Designing a minibinder against cytochrome c

The target is cytochrome c from Hyphomicrobiales.

Target sequence: MSLLLAAGLVSASSASAQTQKEEHEEQKVTLRAIMSHLGAEYLRLTNALLIDDFKALQESAKAIEGHPLPDEIIAAIKDKLGKSFHGFERVDEESHRAAADLARRAAAKDIVGAAKAFGSLAQGCVSCHKQFRATLRPLSD

Starting binder sequence: SLEELKEGIRETVKAIQAVTRKAPPDNPNTIKLRDAAAYLQFLLKELEKDPSAEPKLKPSVTQAIEDAQETIAILEAELNQ

In silico complex, binder last:
Amino acid sequence: MSLLLAAGLVSASSASAQTQKEEHEEQKVTLRAIMSHLGAEYLRLTNALLIDDFKALQESAKAIEGHPLPDEIIAAIKDKLGKSFHGFERVDEESHRAAADLARRAAAKDIVGAAKAFGSLAQGCVSCHKQFRATLRPLSD
Amino acid sequence: SLEELKEGIRETVKAIQAVTRKAPPDNPNTIKLRDAAAYLQFLLKELEKDPSAEPKLKPSVTQAIEDAQETIAILEAELNQ
């Protein structure tokens, strides 16, 4: 505890200068930040499903379904993928449909139907990552 | 309400900035919080651009705020060890 206090004072001085510079510059949202948020929602879905928390399940499913992408991120993805952008759109649409179905199943308190929709959502996530992650990795920065 | 949601974003971004100023920049929770702040600021801009989007975006905003506050608490605990 004494060592942490001393280290905290030194770290605070250095971190404060870096943070102040970054606060004066507007940060553009990155694909990494968007995917990190979706990952957190996905973990929340998983917990809600295991404990039959239909309210949390519906809320997380709606957050995934209605999550926006910035226009500049969409444009960058389209530029990187070219013709493959149609495949990206298809997998994205399938994933949104699965999230919408999951929200409906949660509202109906249909845990078995929700689990099925959860599986479809997981397949959409994996399909997108398997097909496109390597190509889109430079946008994560 | 819409204004309460927008103010919740602003307060959370301020709290993120306060803790990340004190933290090592390569700490995983620091990086997570910087990503969270960027995402929350994007959602704030979306709400300012189209106020009628509030019902659609409210779940994402609420959950992003909750997740950020939890991570703030974790990072603060790490800095006090």
């Amino acid at each position: 505890m004494s060592l942490l206090l001393a280290a905290g004072l030194v770290s605070a001085s250095s971190a404060s200068a870096q943070t102040q510079k970054e606060e004066h510059e507007e940060q553009k949202v990155t694909l990494r930040a968007i995917m990190s948020h979706l990952g957190a929602e996905y973990l929340r879905l998983t917990n809600a499903l295991l404990i039959d928390d239909f309210k949390a399940l519906q809320e997380s499913a709606k957050a995934i379904e209605g999550h926006p992408l910035p226009d500049e991120i969409i444009a960058a993805i389209k530029d990187k993928l070219g013709k493959s952008f149609h495949g990206f759109e298809r997998v994205d649409e399938e994933s949104h449909r699965a999230a919408a179905d999951l929200a409906r199943r949660a509202a109906a308190k249909d845990i078995v139907g929700a689990a099925k929709a959860f599986g479809s959502l997981a397949q959409g996530c994996v399909s997108c990552h398997k097909q496109f992650r390597a190509t889109l990795r430079p946008l994560s920065d | 309400s819409l204004e309460e949601l927008k103010e919740g974003i602003r307060e959370t971004v301020k709290a993120i900035q306060a803790v990340t100023r004190k933290a090592p920049p390569d700490n995983p929770n620091t990086i997570k919080l910087r990503d969270a702040a960027a995402y929350l600021q994007f959602l704030l801009k979306e709400l300012e651009k189209d106020p009628s989007a509030e019902p659609k975006l409210k779940p994402s905003v609420t959950q992003a705020i909750e997740d950020a506050q939890e991570t703030i608490a974790i990072l603060e605990a790490e800095l006090n060890q």

All structures and binding effects described here are predicted by computation, and none has been measured.

Mutant 1. We begin with E78L, in the binder's third helix, where the glutamate has no lasting contact with the target. The mutant ranks level with the starting design, which remains our reference, the best design so far. The binder sits somewhat differently, but leucine finds no partner either.

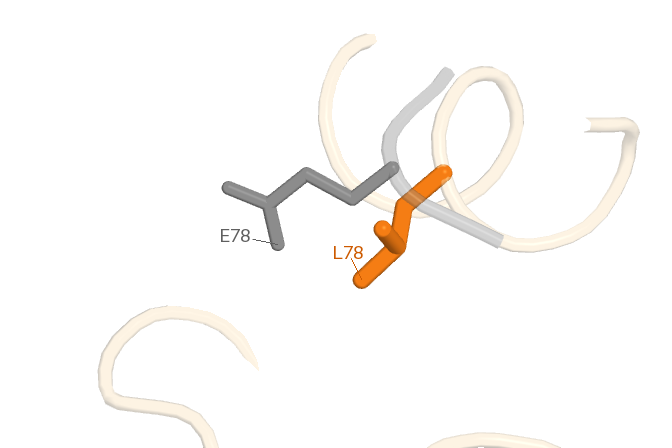
E78L, with the old binder overlaid on the new pose and no target residue near enough to draw; close-ups show old side chains in gray, new ones in orange and target residues in blue. Throughout, dashed lines are the polar contacts of just the one model drawn; the description keeps to bonds found in a majority of the models.

Mutant 2. E66D/L79G changes two residues in the same helix. E66 forms a salt bridge with target R44, while L79 is away from the interface. By the score, little changes, so we keep the reference. The shorter aspartate loses the bridge, glycine touches nothing, and binder D35 now leans against target R32. The bridge from position 66 seems dispensable here.

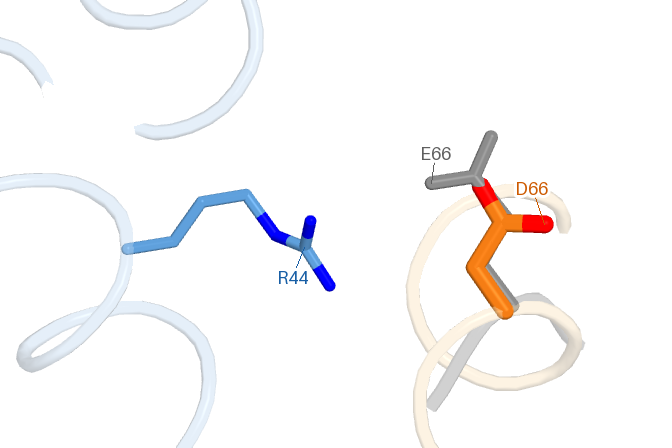
E66D beside target R44.

Mutant 3. A23G removes the methyl group from a binder loop residue with no steady hold on the target. The ranking is essentially unchanged, and the reference stays. Glycine is just as uninvolved as alanine was.

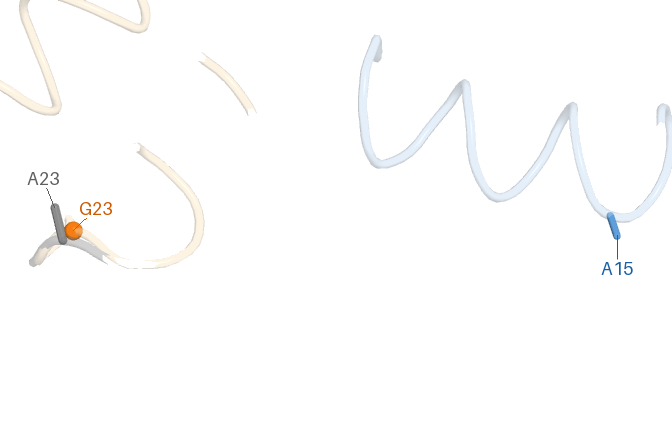
A23G, shown with target A15.

Mutant 4. Now take R21K/D67S. R21, in the first helix, pairs with target E23. D67, in the third, pairs with target R44 but also lies near the like charge of target E41. This mutant is on a par with the reference and is set aside. Lysine loses the bridge, and serine only grazes target A40. Binder Q63 comes away from R44, while binder E70 takes up a salt bridge to it. That substitute, and relief from the repulsion, may offset the losses.

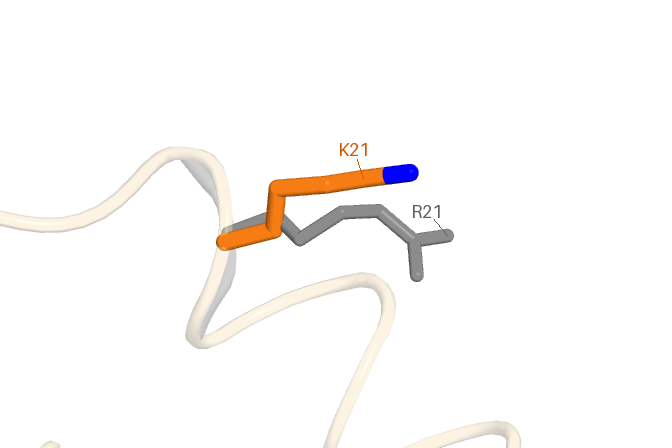
R21K, with the old binder overlaid on the new pose and no target residue within drawing range.

Mutant 5. P59M replaces a third-helix proline that rests against target A63. It ranks neither better nor worse, so the proline stays. Methionine lies against target E59 instead, apparently an even trade.

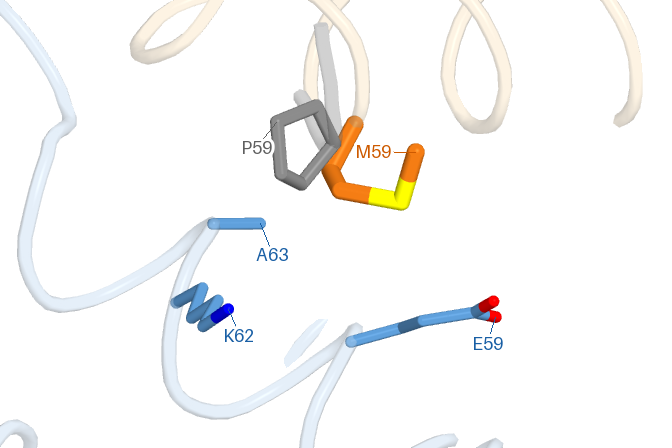
P59M with target E59, K62 and A63.

Mutant 6. One position along comes S60N, where the serine hydrogen-bonds to the backbone of target A63. The mutant is superior by the score and becomes the reference. Asparagine keeps that bond, nestles against A63 and adds a hydrogen bond to target H37, while binder Y39 gains contact with target V29. The amide's longer reach and two polar ends probably let it link sites that serine cannot span.

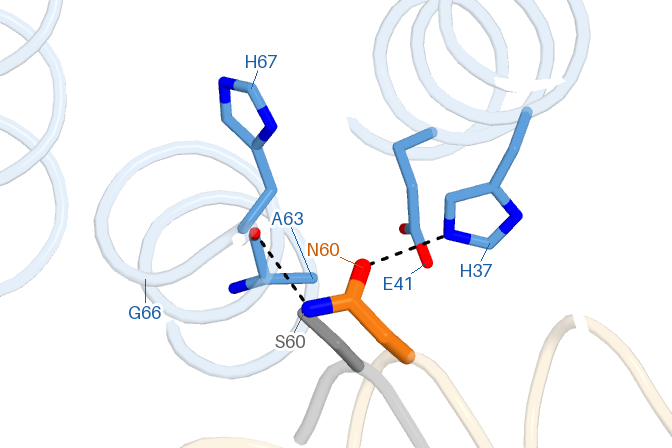
S60N among target H37, E41, A63, G66 and H67.

Mutant 7. In the second helix we have A38W, at an alanine that fits against target Q27 and V29. This one ranks far worse and is dropped. Tryptophan touches V29 but not Q27, and binder F42 loses target L69. The likely explanation is space: a methyl group lets the helix lie close to this target loop, whereas a bulky indole disturbs the fit.

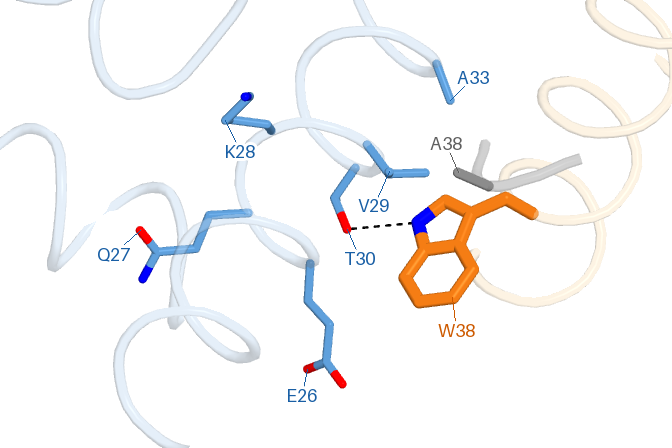
A38W beside target residues E26 through T30 and A33.

Mutant 8. A turn further on is Q41H, at a glutamine lying against target E26. The score hardly distinguishes it from the reference, which we retain. Histidine only brushes target E26 and Q27, suggesting that the glutamine's contact contributes little.

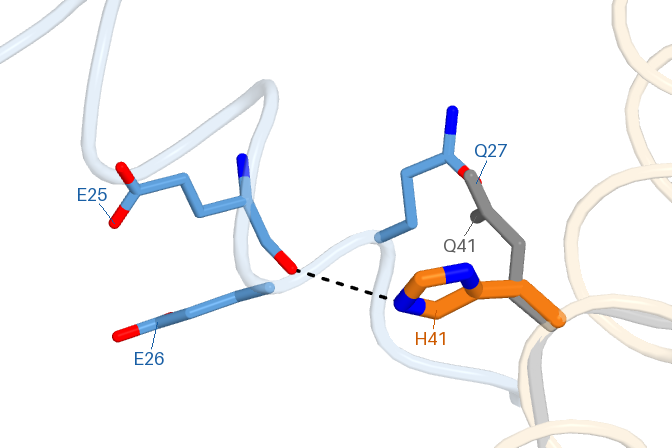
Q41H near target E25, E26 and Q27.

Mutant 9. Q41R/F42Y changes that glutamine along with its neighbor, a phenylalanine seated among target V29, P68, L69 and P70. The pair is inferior by the score, and we leave it behind. Arginine hydrogen-bonds to the backbone of target Q27, and new bonds join binder D35 to Q27 and binder Q63 to target R44. Tyrosine, however, loses L69. Its hydroxyl may suit this nonpolar patch poorly, though we cannot separate the two mutations.

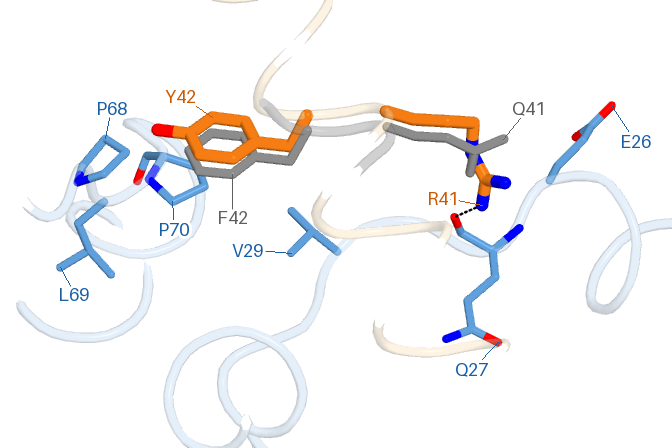
Q41R/F42Y with target E26, Q27, V29, P68, L69 and P70.

Mutant 10. Next is R34K/Q63F. R34, in the second helix, skims target Q27, and Q63, in the third, lies across target E41 and R44. The result is roughly a tie, so the reference stands. Lysine has no steady partner. Phenylalanine keeps the glutamine's contacts and adds target A40, but binder D67 loses its bridge to R44. The gains and losses may simply cancel.

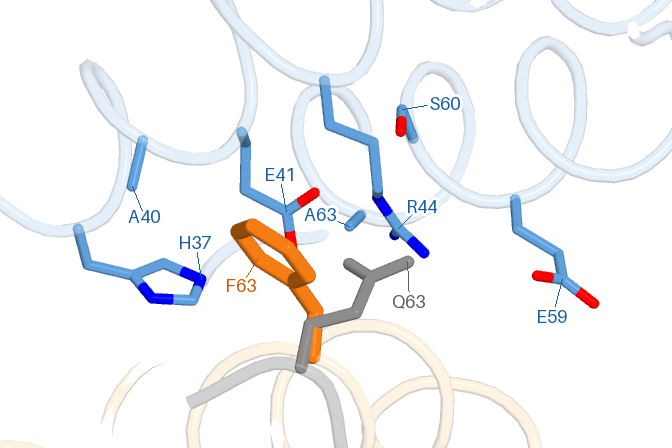
Q63F with target H37, A40, E41, R44, E59, S60 and A63.

Mutant 11. L57A trims a third-helix leucine that presses against target P68. The mutant is far inferior by the score and is discarded. Alanine cannot reach the proline, and the binder moves. F42 loses target L69, K56 loses target G66, and N60 loses its bond to the target A63 backbone. Binder Q63 gains a hydrogen bond to target R44, but binder D67 approaches the like charge of target E41. The leucine appears to be a hydrophobic support that positions its neighbors.

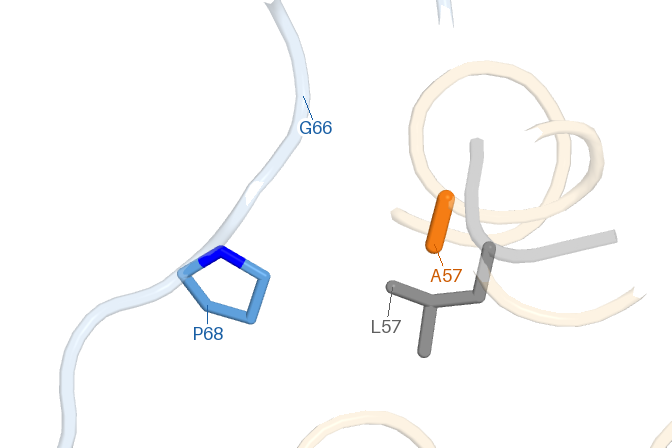
L57A beside target G66 and P68.

Mutant 12. Consider E46M/N60L. E46, in the second helix, has no regular target contact, while N60 hydrogen-bonds to target H37 and the A63 backbone. Together they rank much worse, and neither is kept. The binder repositions, with methionine against target P68 and leucine against target A63, H67 and P68. Binder L43 loses P68, and binder P59 loses A63. Leucine's side chain cannot make either hydrogen bond, a plausible cause, although methionine crowding P68 could also contribute.

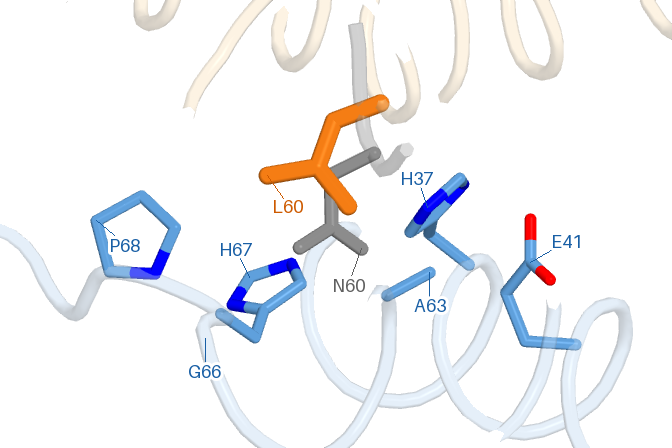
N60L among target H37, E41, A63, G66, H67 and P68.

Mutant 13. P55E/Q63H pairs a third-helix proline that has no steady target contact with the glutamine lying across target E41 and R44. It ranks better, and both mutations enter the reference. E55 stays clear of the target. Histidine keeps the old contacts, reaches target E59 and hydrogen-bonds to E41. Binder E66 bridges to R44, and binder Y39 trades its contact with target V29 for a hydrogen bond to target H37. A flat, polar ring seems well suited here, but P55E could also matter through its effect on the helix.

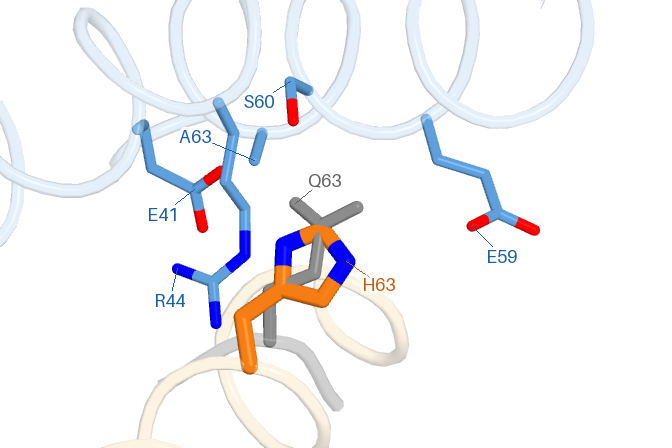
Q63H with target E41, R44, E59, S60 and A63.

Mutant 14. H63L changes only that histidine, with its bond to target E41 and its contacts with target R44 and E59. By the score it is greatly inferior, so histidine stays. Leucine still touches E41 and R44, but the bond and the E59 contact disappear. The binder settles differently, and its Y39 and N60 both lose hydrogen bonds to target H37. Histidine probably steadies this polar network. Since phenylalanine was tolerated in place of glutamine, ring shape may count as well as polarity.

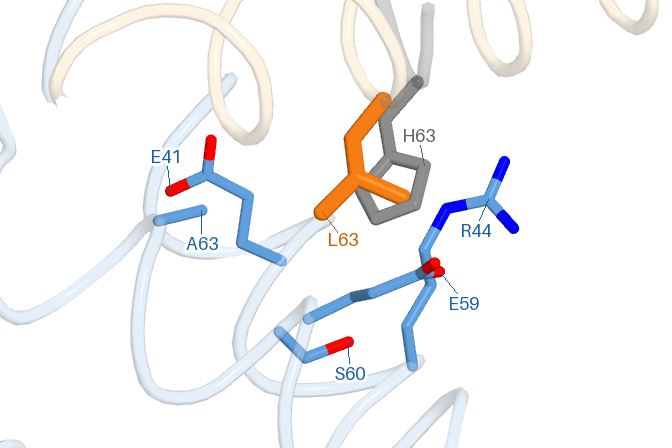
H63L with target E41, R44, E59, S60 and A63.

Mutant 15. D67N removes the charge from the third-helix aspartate that forms a salt bridge with target R44. This mutant ranks better and takes over as the reference. Asparagine holds R44 by a hydrogen bond, while binder Y39 regains target V29 and gives up its bond to target H37. A neutral amide may keep the arginine engaged without putting negative charge near target E41. That would fit the earlier serine, which shed the charge but lost R44, and brought no gain alongside R21K.

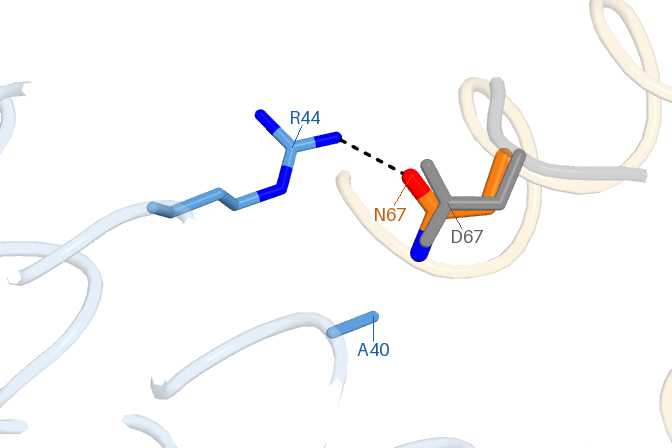
D67N beside target A40 and R44.

Mutant 16. L43R puts a charged side chain in the second helix, where leucine sits against target P68. It ranks far worse, and the reference holds. Arginine still touches P68 and hydrogen-bonds to its backbone and to target H67. The binder is displaced, and its Y39 gains bonds to target H37 and H67. Yet binder A38 and Y39 both lose target V29, and binder F42 loses P68. The extra hydrogen bonds apparently cannot repay the disruption of the hydrophobic patch.

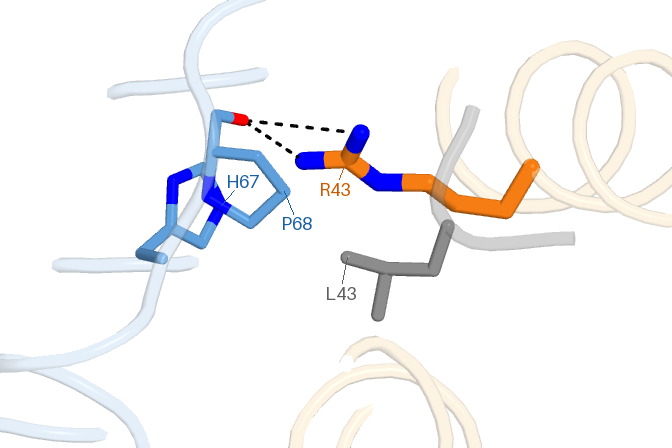
L43R beside target H67 and P68.

The best design overall is mutant 15, which carries P55E/S60N/Q63H/D67N. It ranks far better than the starting design, and its interface is predicted with confidence.

Final binder sequence: SLEELKEGIRETVKAIQAVTRKAPPDNPNTIKLRDAAAYLQFLLKELEKDPSAEEKLKPNVTHAIENAQETIAILEAELNQ

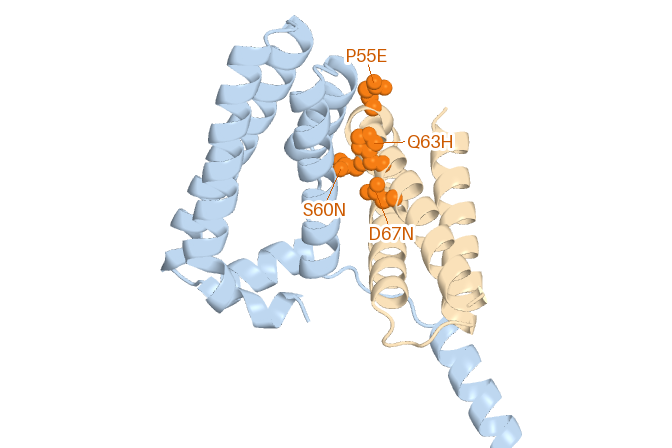
The final complex, with the target in pale blue, the binder in pale orange and side chains that differ from the start as orange spheres.

So what does this target want from a binder? The predictions favor a close hydrophobic fit against its loops at V29 and P68 through P70. On the binder, that means a small alanine at 38, phenylalanine at 42, and leucines at 43 and 57. Binder Y39 adds contact with target V29, I34 and H37, and binder D35 pairs with target R32, though neither position was varied.

Along the target's helices, the predictions favor polar side chains with the reach to form hydrogen bonds. These are binder N60 for target H37 and the A63 backbone, binder H63 for target E41, and neutral binder N67 for target R44. The salt bridges from binder positions 21 and 66 seem less important.

The changes to avoid, in these predictions, are bulk at 38, arginine at 43, a shortened side chain at 57 and leucine at 63. Tyrosine at 42 and leucine at 60 are also suspect, although each was tried only with a second mutation. Added hydrogen bonds tend not to pay when the hydrophobic fit is disturbed.